Scientist: The binder covers an exposed strand of the target, a thioredoxin family protein from Micrococcales, along with the helices beside it.

The target sequence is MEPIKITKENFSAQVPTEGIAILDFWAPWCMPCNQFAPVFEAAASRHSDVVFGKVNTDEQQELAAAFKIRSIPSVIVFRDGIVMYEKAGILNGRTLDTLLESIRTTNMDAVKADINAALAKDA

The starting 63-residue minibinder is QKFKGENAKLIPQEHDGEKFVLIIWREGSKVYVMIMEKEEFDALSEEEVKAKLRKYEGYYIYR

How do they meet?

Colleague: The structures and binding effects here are all computed predictions, not measurements. Binder Ile35 pairs backbone to backbone with target Met84, while binder Phe20, Val33 and Tyr56 cover largely hydrophobic surface around that strand. Salt bridges reach target Glu86, Lys87, Arg94, Asp114 and Asp122.

Scientist: Call the best design so far the baseline. The first variant changes binder Lys30 to Ile and Glu37 to Lys. What is the consequence?

Colleague: Reduced binding is predicted, so the baseline stays. Binder Glu37 hydrogen-bonds to target Tyr85 and pairs with Lys87, whereas lysine only grazes target Thr95. A positive charge near Lys87 may be unfavorable. Position 30 makes no steady contact either way, though its effect isn't isolated.

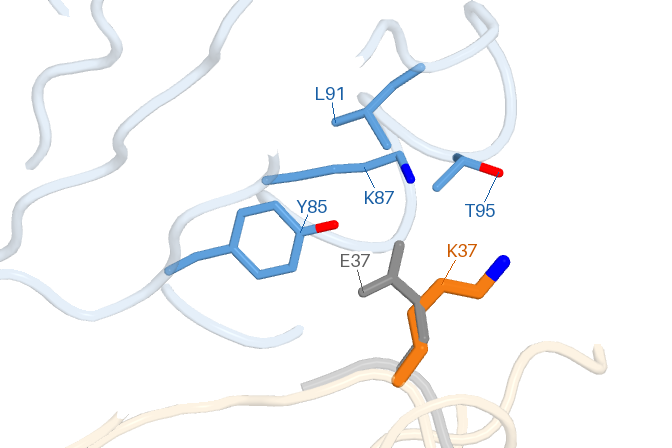
Binder Glu37 (gray) to Lys (orange), with target Tyr85, Lys87 and Thr95 in blue. In every panel, a dashed line is a polar contact in that particular model; the description keeps to bonds found in a majority of the models.

Scientist: Gain, loss or no change from Asp16 to Ser with Glu18 to Gln?

Colleague: Essentially no predicted change, so neither is kept. Binder position 16 hydrogen-bonds to target Arg94 through its backbone, which serine preserves. Gln18 loses the Arg94 salt bridge but still hydrogen-bonds to target Thr95 and Thr98, suggesting that the charge is dispensable.

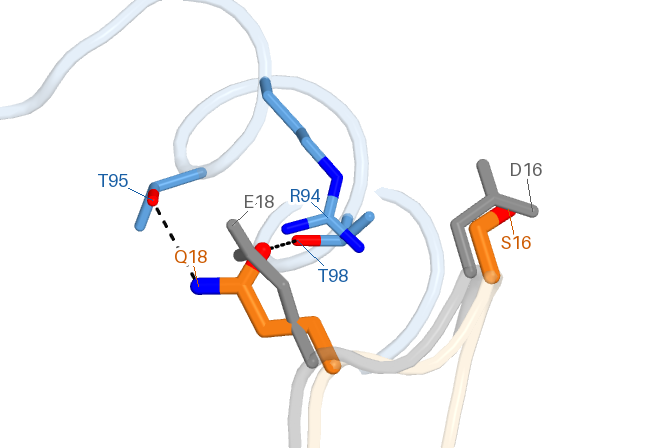
Binder Glu18 to Gln and Asp16 to Ser, with target Arg94, Thr95 and Thr98.

Scientist: What is the expected outcome of Glu18 to Asp with Tyr56 to Phe?

Colleague: Likely improved, and this becomes the baseline. The shorter Asp18 keeps its bonds to target Arg94 and Thr98 but leaves Thr95. Lacking a hydroxyl, Phe56 loses the hydrogen bond to target Phe67's backbone. It also leaves Ile76, but still lies against Phe67, Val83 and Glu86. These losses don't explain the gain.

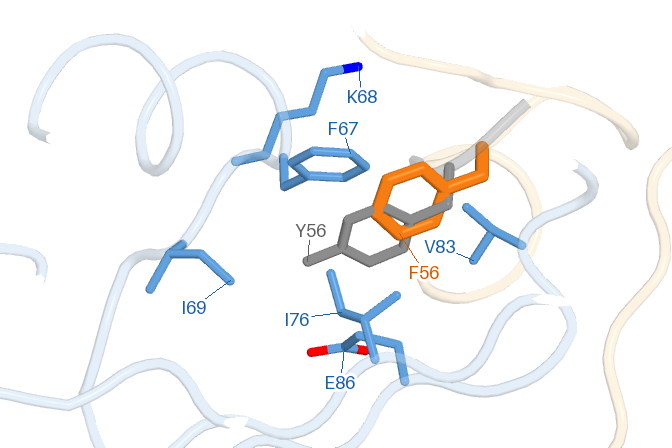
Binder Tyr56 to Phe, with target Phe67, Ile76, Val83 and Glu86.

Scientist: Claim: Val31 to Ala with Gly58 to Ala makes a better binder. Agree or disagree?

Colleague: Agree, it is predicted to bind better, and both carry forward. Ala31 still meets target Ile115, and Ala58 rests a methyl group against it where glycine hardly reaches. Binder Lys9, Ile24 and Arg26 also gain packing along that helix, so the pair may let it sit more snugly.

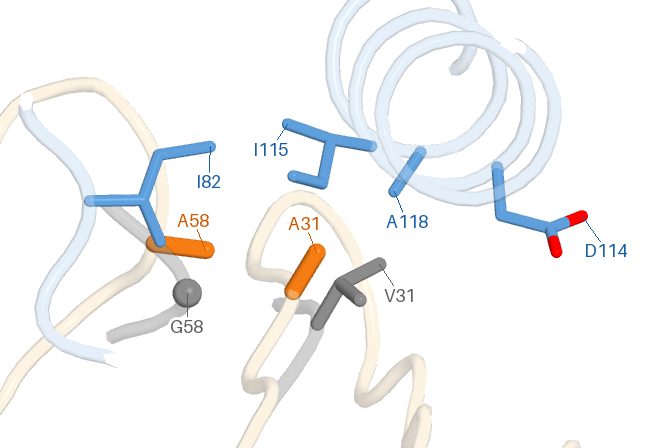
Binder Val31 to Ala and Gly58 to Ala, with target Ile82 and Ile115.

Scientist: Does Ala31 to Ile with Lys55 to Trp make a weaker or stronger partner?

Colleague: Weaker, the prediction suggests, so both are dropped. Ile31 reaches more of the target helix, but the packing just gained by binder Lys9, Ile24 and Arg26 disappears. Trp55 keeps a hydrogen bond to target Lys68's backbone and meets Arg70, while forfeiting the salt bridge to Glu86. Either substitution could be responsible.

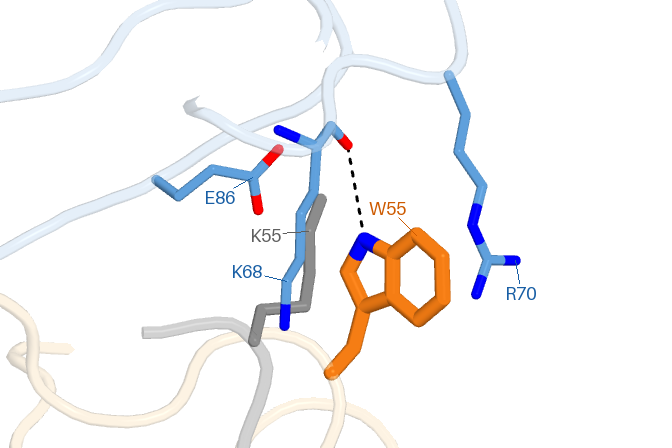
Binder Lys55 to Trp, with target Lys68, Arg70 and Glu86.

Scientist: Summarise the effect of Gln13 to Thr with Glu37 to Leu.

Colleague: Predicted binding is about unaltered, and the baseline stands. Thr13 keeps the hydrogen bond to target Ser102 but not Thr106. Leu37 exchanges polar bonds with target Tyr85 and Lys87 for packing against Thr95, so an acid there seems optional.

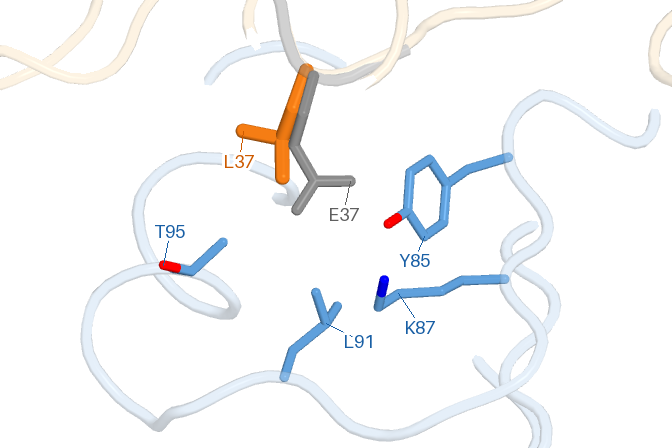
Binder Glu37 to Leu, with target Tyr85, Lys87 and Thr95.

Scientist: Gain, loss or no change from Arg26 to Tyr with Gly28 to Asn?

Colleague: A predicted loss, so neither stays. Tyr26 retains target Ala118 but loses Ala117, and Asn28 finds no lasting contact. The binder shifts, gaining some packing but breaking the links from its Ser29 to target Asp122 and its Lys52 to target Glu86. Glycine permits unusual backbone angles, so replacing it may strain the loop.

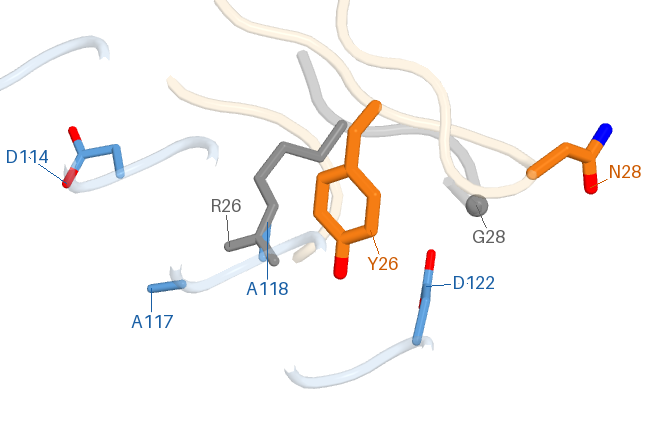
Binder Arg26 to Tyr and Gly28 to Asn, with target Ala117, Ala118 and Asp122.

Scientist: What do you expect from Arg26 to Ser with Ala58 to Gln?

Colleague: Likely comparable to the baseline, which stays. Ser26 gives up arginine's packing and only brushes target Ala118. Gln58 still contacts target Ile115, although binder Tyr59 comes away from it and from Ile82. The long arginine appears inessential.

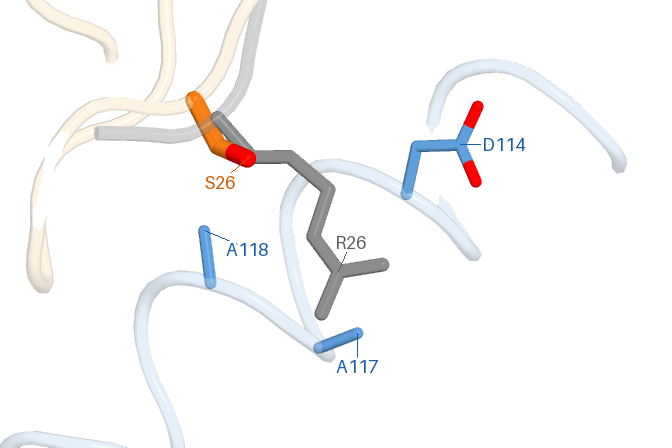
Binder Arg26 to Ser, with target Ala117 and Ala118.

Scientist: Claim: Ile35 to Ser with Phe56 to Met beats the baseline. Agree or disagree?

Colleague: Disagree; predicted binding is far worse, and both are discarded. Ser35 preserves the backbone pairing with target Met84 but loses side-chain packing against Met84 and Ile103. Met56 keeps target Phe67 and Val83 while losing Glu86. A small polar residue in a hydrophobic patch is plausibly costly, though losing the ring may matter too.

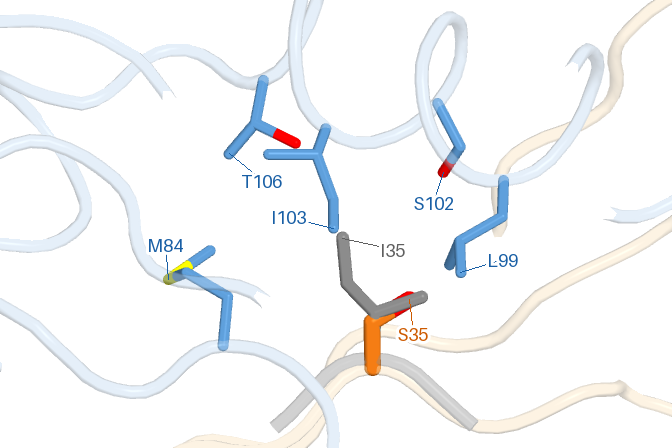
Binder Ile35 to Ser, with target Met84 and Ile103.

Scientist: Is the variant with Lys52 to Arg and Arg63 to Gln weaker or stronger?

Colleague: Apparently neither, as modelled, so the baseline holds. Arg52 loses lysine's salt bridge and hydrogen bond to target Glu86, and Gln63 loses a faint contact with target Thr17. These interactions seem to contribute little overall.

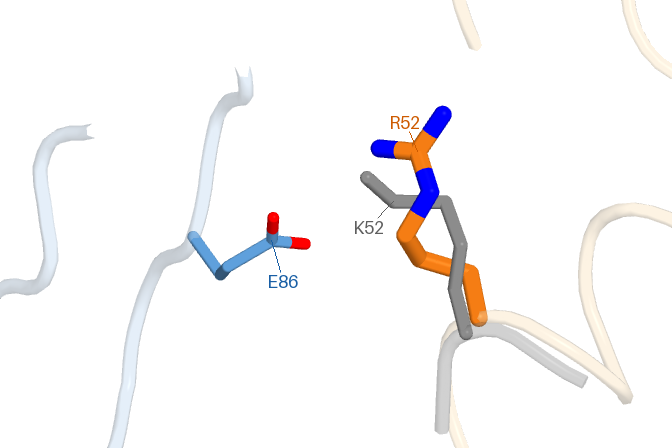
Binder Lys52 to Arg, with target Glu86.

Scientist: Sum up Gln13 to Leu with Asp18 to Glu.

Colleague: Computed binding is roughly unaltered, and neither is adopted. Leu13 rests against target Ser102 instead of hydrogen-bonding to it and Thr106. Glu18 keeps the salt bridge with target Arg94 and regains the bond to Thr95. Both may be tolerated, or their effects may cancel.

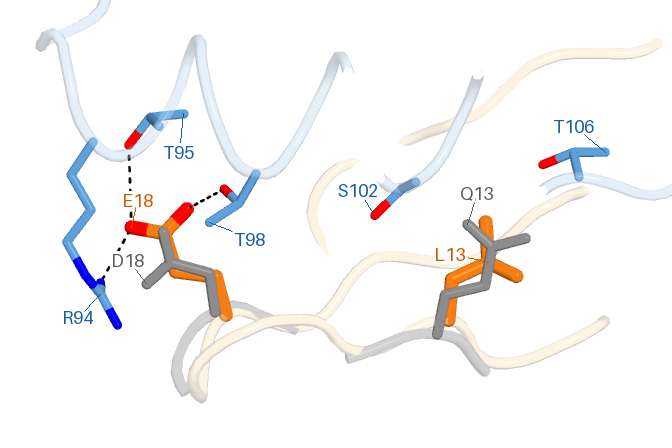
Binder Asp18 to Glu and Gln13 to Leu, with target Arg94, Thr95 and Ser102.

Scientist: Gain, loss or no change from Lys9 to Tyr with Ala31 to Trp?

Colleague: A loss in the prediction, leaving the baseline in place. Tyr9 cannot form lysine's salt bridge with target Asp114 and scarcely reaches it. Trp31 contacts target Ala118 as well as Ile115, while binder Arg26 replaces Ser29 as the partner of target Asp122. Lost charge pairing, added bulk or both could explain it.

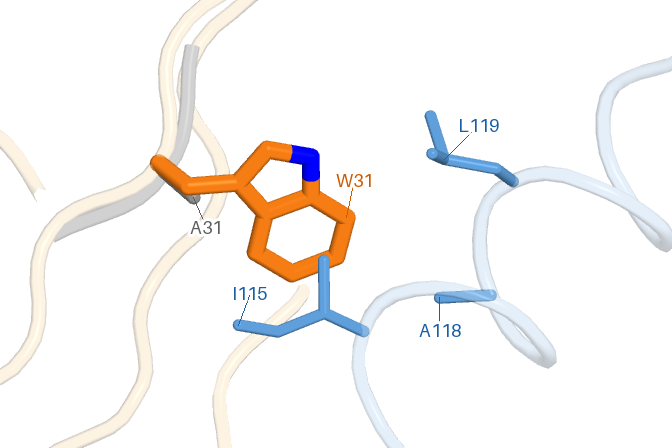
Binder Ala31 to Trp, with target Ile115 and Ala118.

Scientist: Give the expected outcome of Gln13 to Phe with Lys52 to Arg.

Colleague: Likely much impaired, so neither is retained. Phe13 touches target Ser102 without glutamine's hydrogen bonds, and binder His15 loses target Ser102 and Thr105. Arg52 keeps the salt bridge to target Glu86 this time. Since earlier variants tolerate Arg52 and Leu13, the bulky ring is the likelier cause.

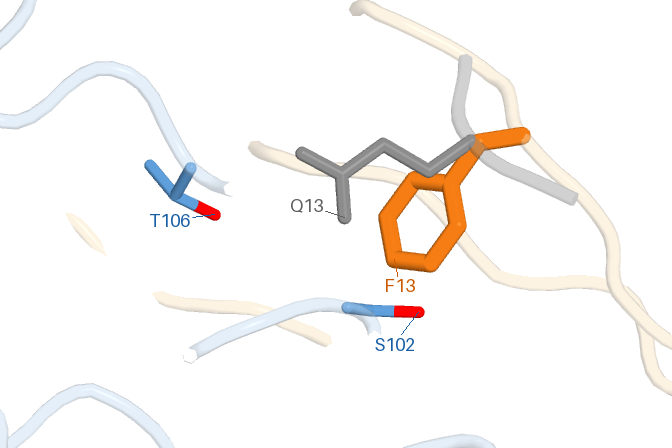
Binder Gln13 to Phe, with target Ser102 and Thr106.

Scientist: Claim: Ala31 to Gly with Arg63 to Leu binds better. Agree or disagree?

Colleague: Disagree; it is predicted to be about equal, and the baseline remains. Gly31 only skims target Ile115, which binder Ala58 no longer packs against, and Leu63 merely grazes target Ile82. Position 31 seems to accept shrinking more readily than growing.

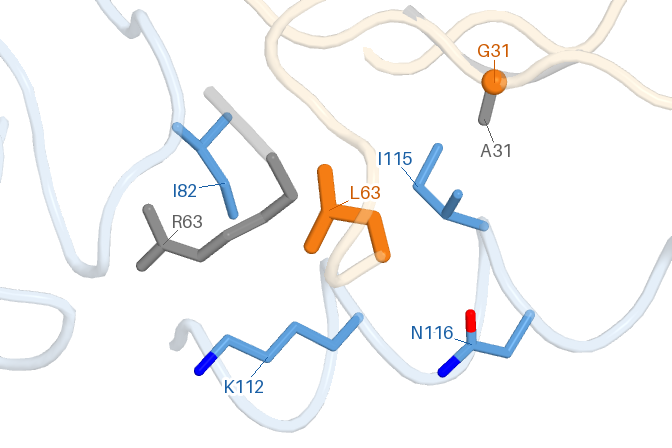
Binder Arg63 to Leu and Ala31 to Gly, with target Ile82 and Ile115 and the old binder overlaid on the new pose.

Scientist: Weaker or stronger with Phe20 to Trp and Lys52 to Asn?

Colleague: Neither, by the prediction, so they aren't carried forward. Trp20 extends to target Tyr85 and Thr95 and hydrogen-bonds to Thr98. However, Asn52 lets go of target Glu86, and binder Ile35 swaps packing against target Met84 for Tyr85 and Ser102. The gains and losses may balance.

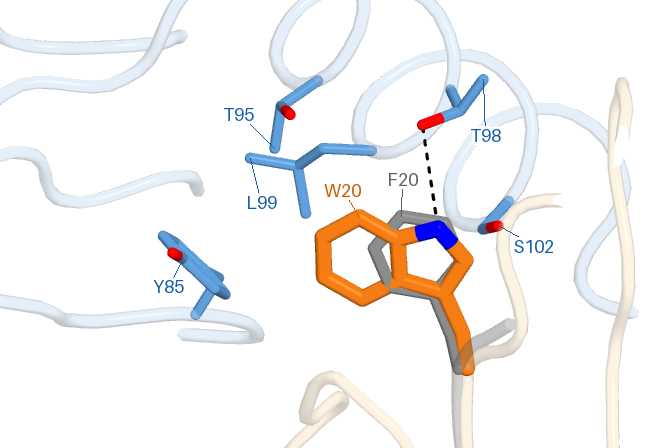
Binder Phe20 to Trp, with target Tyr85, Thr95, Thr98 and Leu99.

Scientist: What is the binding consequence of Ser29 to Tyr with Val33 to Phe?

Colleague: Greatly reduced binding is predicted, and both are dropped. Tyr29 touches target Asp122 but loses serine's hydrogen bond. Phe33 adds target Ile82 and Ile115 to Met84 and Val111, while binder Ala58 loses Ile115 and binder Tyr59 loses Ile82. The ring may crowd out its neighbours, though its effect isn't isolated.

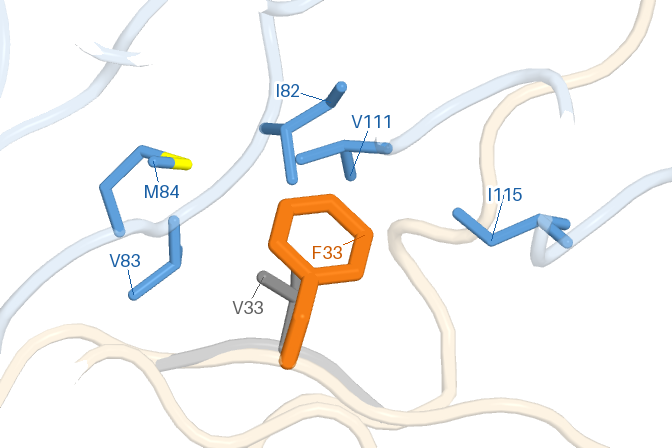
Binder Val33 to Phe, with target Ile82, Met84, Val111 and Ile115.

Scientist: Gain, loss or no change from Lys9 to Leu with Gln13 to Ser?

Colleague: A large predicted loss, so the baseline stays. Leu9 loses target Asp114, and the short Ser13 no longer hydrogen-bonds to target Ser102 or Thr106. Both variants replacing Lys9 do worse, while the Leu13 variant manages without those hydrogen bonds. That points toward the salt bridge without proving it.

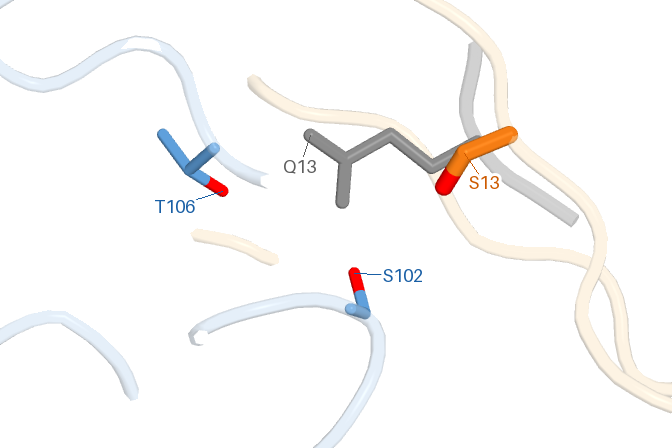
Binder Gln13 to Ser, with target Ser102 and Thr106.

Scientist: What is expected from His15 to Asn with Glu40 to Asp?

Colleague: Likely improved, making this the baseline. The smaller Asn15 stays against target Thr98 and Glu101 but releases Ser102 and Thr105. Asp40 forms a salt bridge with target Lys87, where glutamate has no steady contact, and binder Phe56 gains target Ile76. The added charge pair may help, but neither substitution is tested alone.

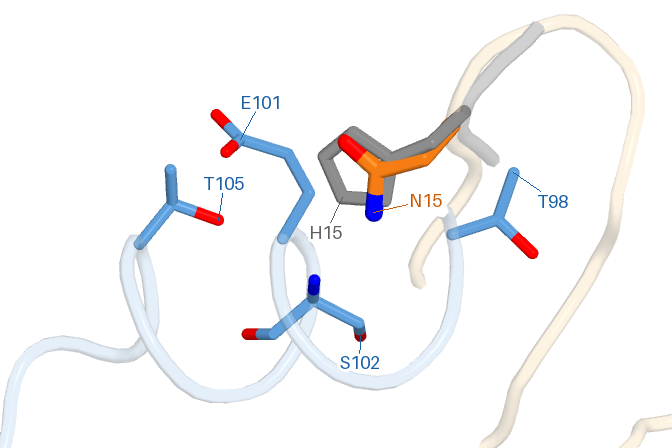
Binder His15 to Asn, with target Thr98, Glu101, Ser102 and Thr105.

Scientist: Which design is best overall?

Colleague: This last baseline, carrying His15 to Asn, Glu18 to Asp, Val31 to Ala, Glu40 to Asp, Tyr56 to Phe and Gly58 to Ala. It is predicted to bind far better than the starting design, with a confidently modelled interface.

Its sequence is QKFKGENAKLIPQENDGDKFVLIIWREGSKAYVMIMEKEDFDALSEEEVKAKLRKFEAYYIYR

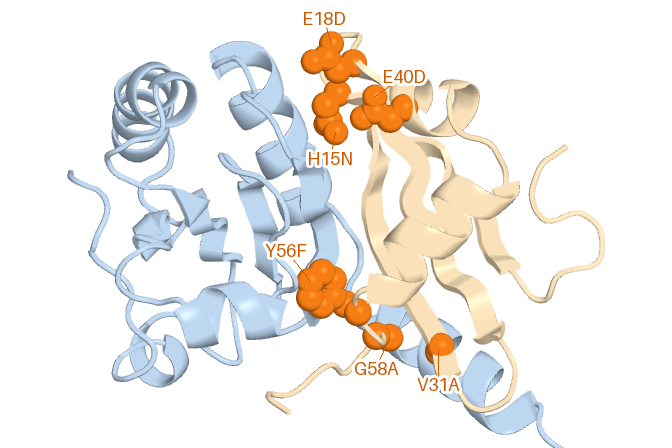
The final complex, with the target pale blue, the binder pale orange and side chains that differ from the start as orange spheres.

Scientist: So what does this target want from a binder?

Colleague: The predictions favor strand pairing surrounded by well-fitted hydrophobic side chains. Binder Ile35 and Val33 cover target Met84, an aromatic at binder position 20 covers target Leu99, and binder Phe56 meets target Phe67, Ile76 and Val83. Alanines at binder positions 31 and 58 suit target Ile115.

Around that core, they favor complementary charges: binder Lys9 against target Asp114, binder Asp18 against target Arg94, binder Glu37 and Asp40 against target Lys87, and binder Lys55 against target Glu86. Lys9 looks especially worth keeping, whereas binder positions 18, 26, 37 and 52 accept some neutral replacements.

Because the substitutions come in pairs, the cautions are inferences. On the binder, the predictions argue against a small polar residue at 35, a positive charge at 37, losing the charge at 9 or the glycine at 28, bulk at 31, and aromatic rings at 13 or 33. A larger side chain can touch more of this target and still fare worse, often as its neighbours lose their own contacts.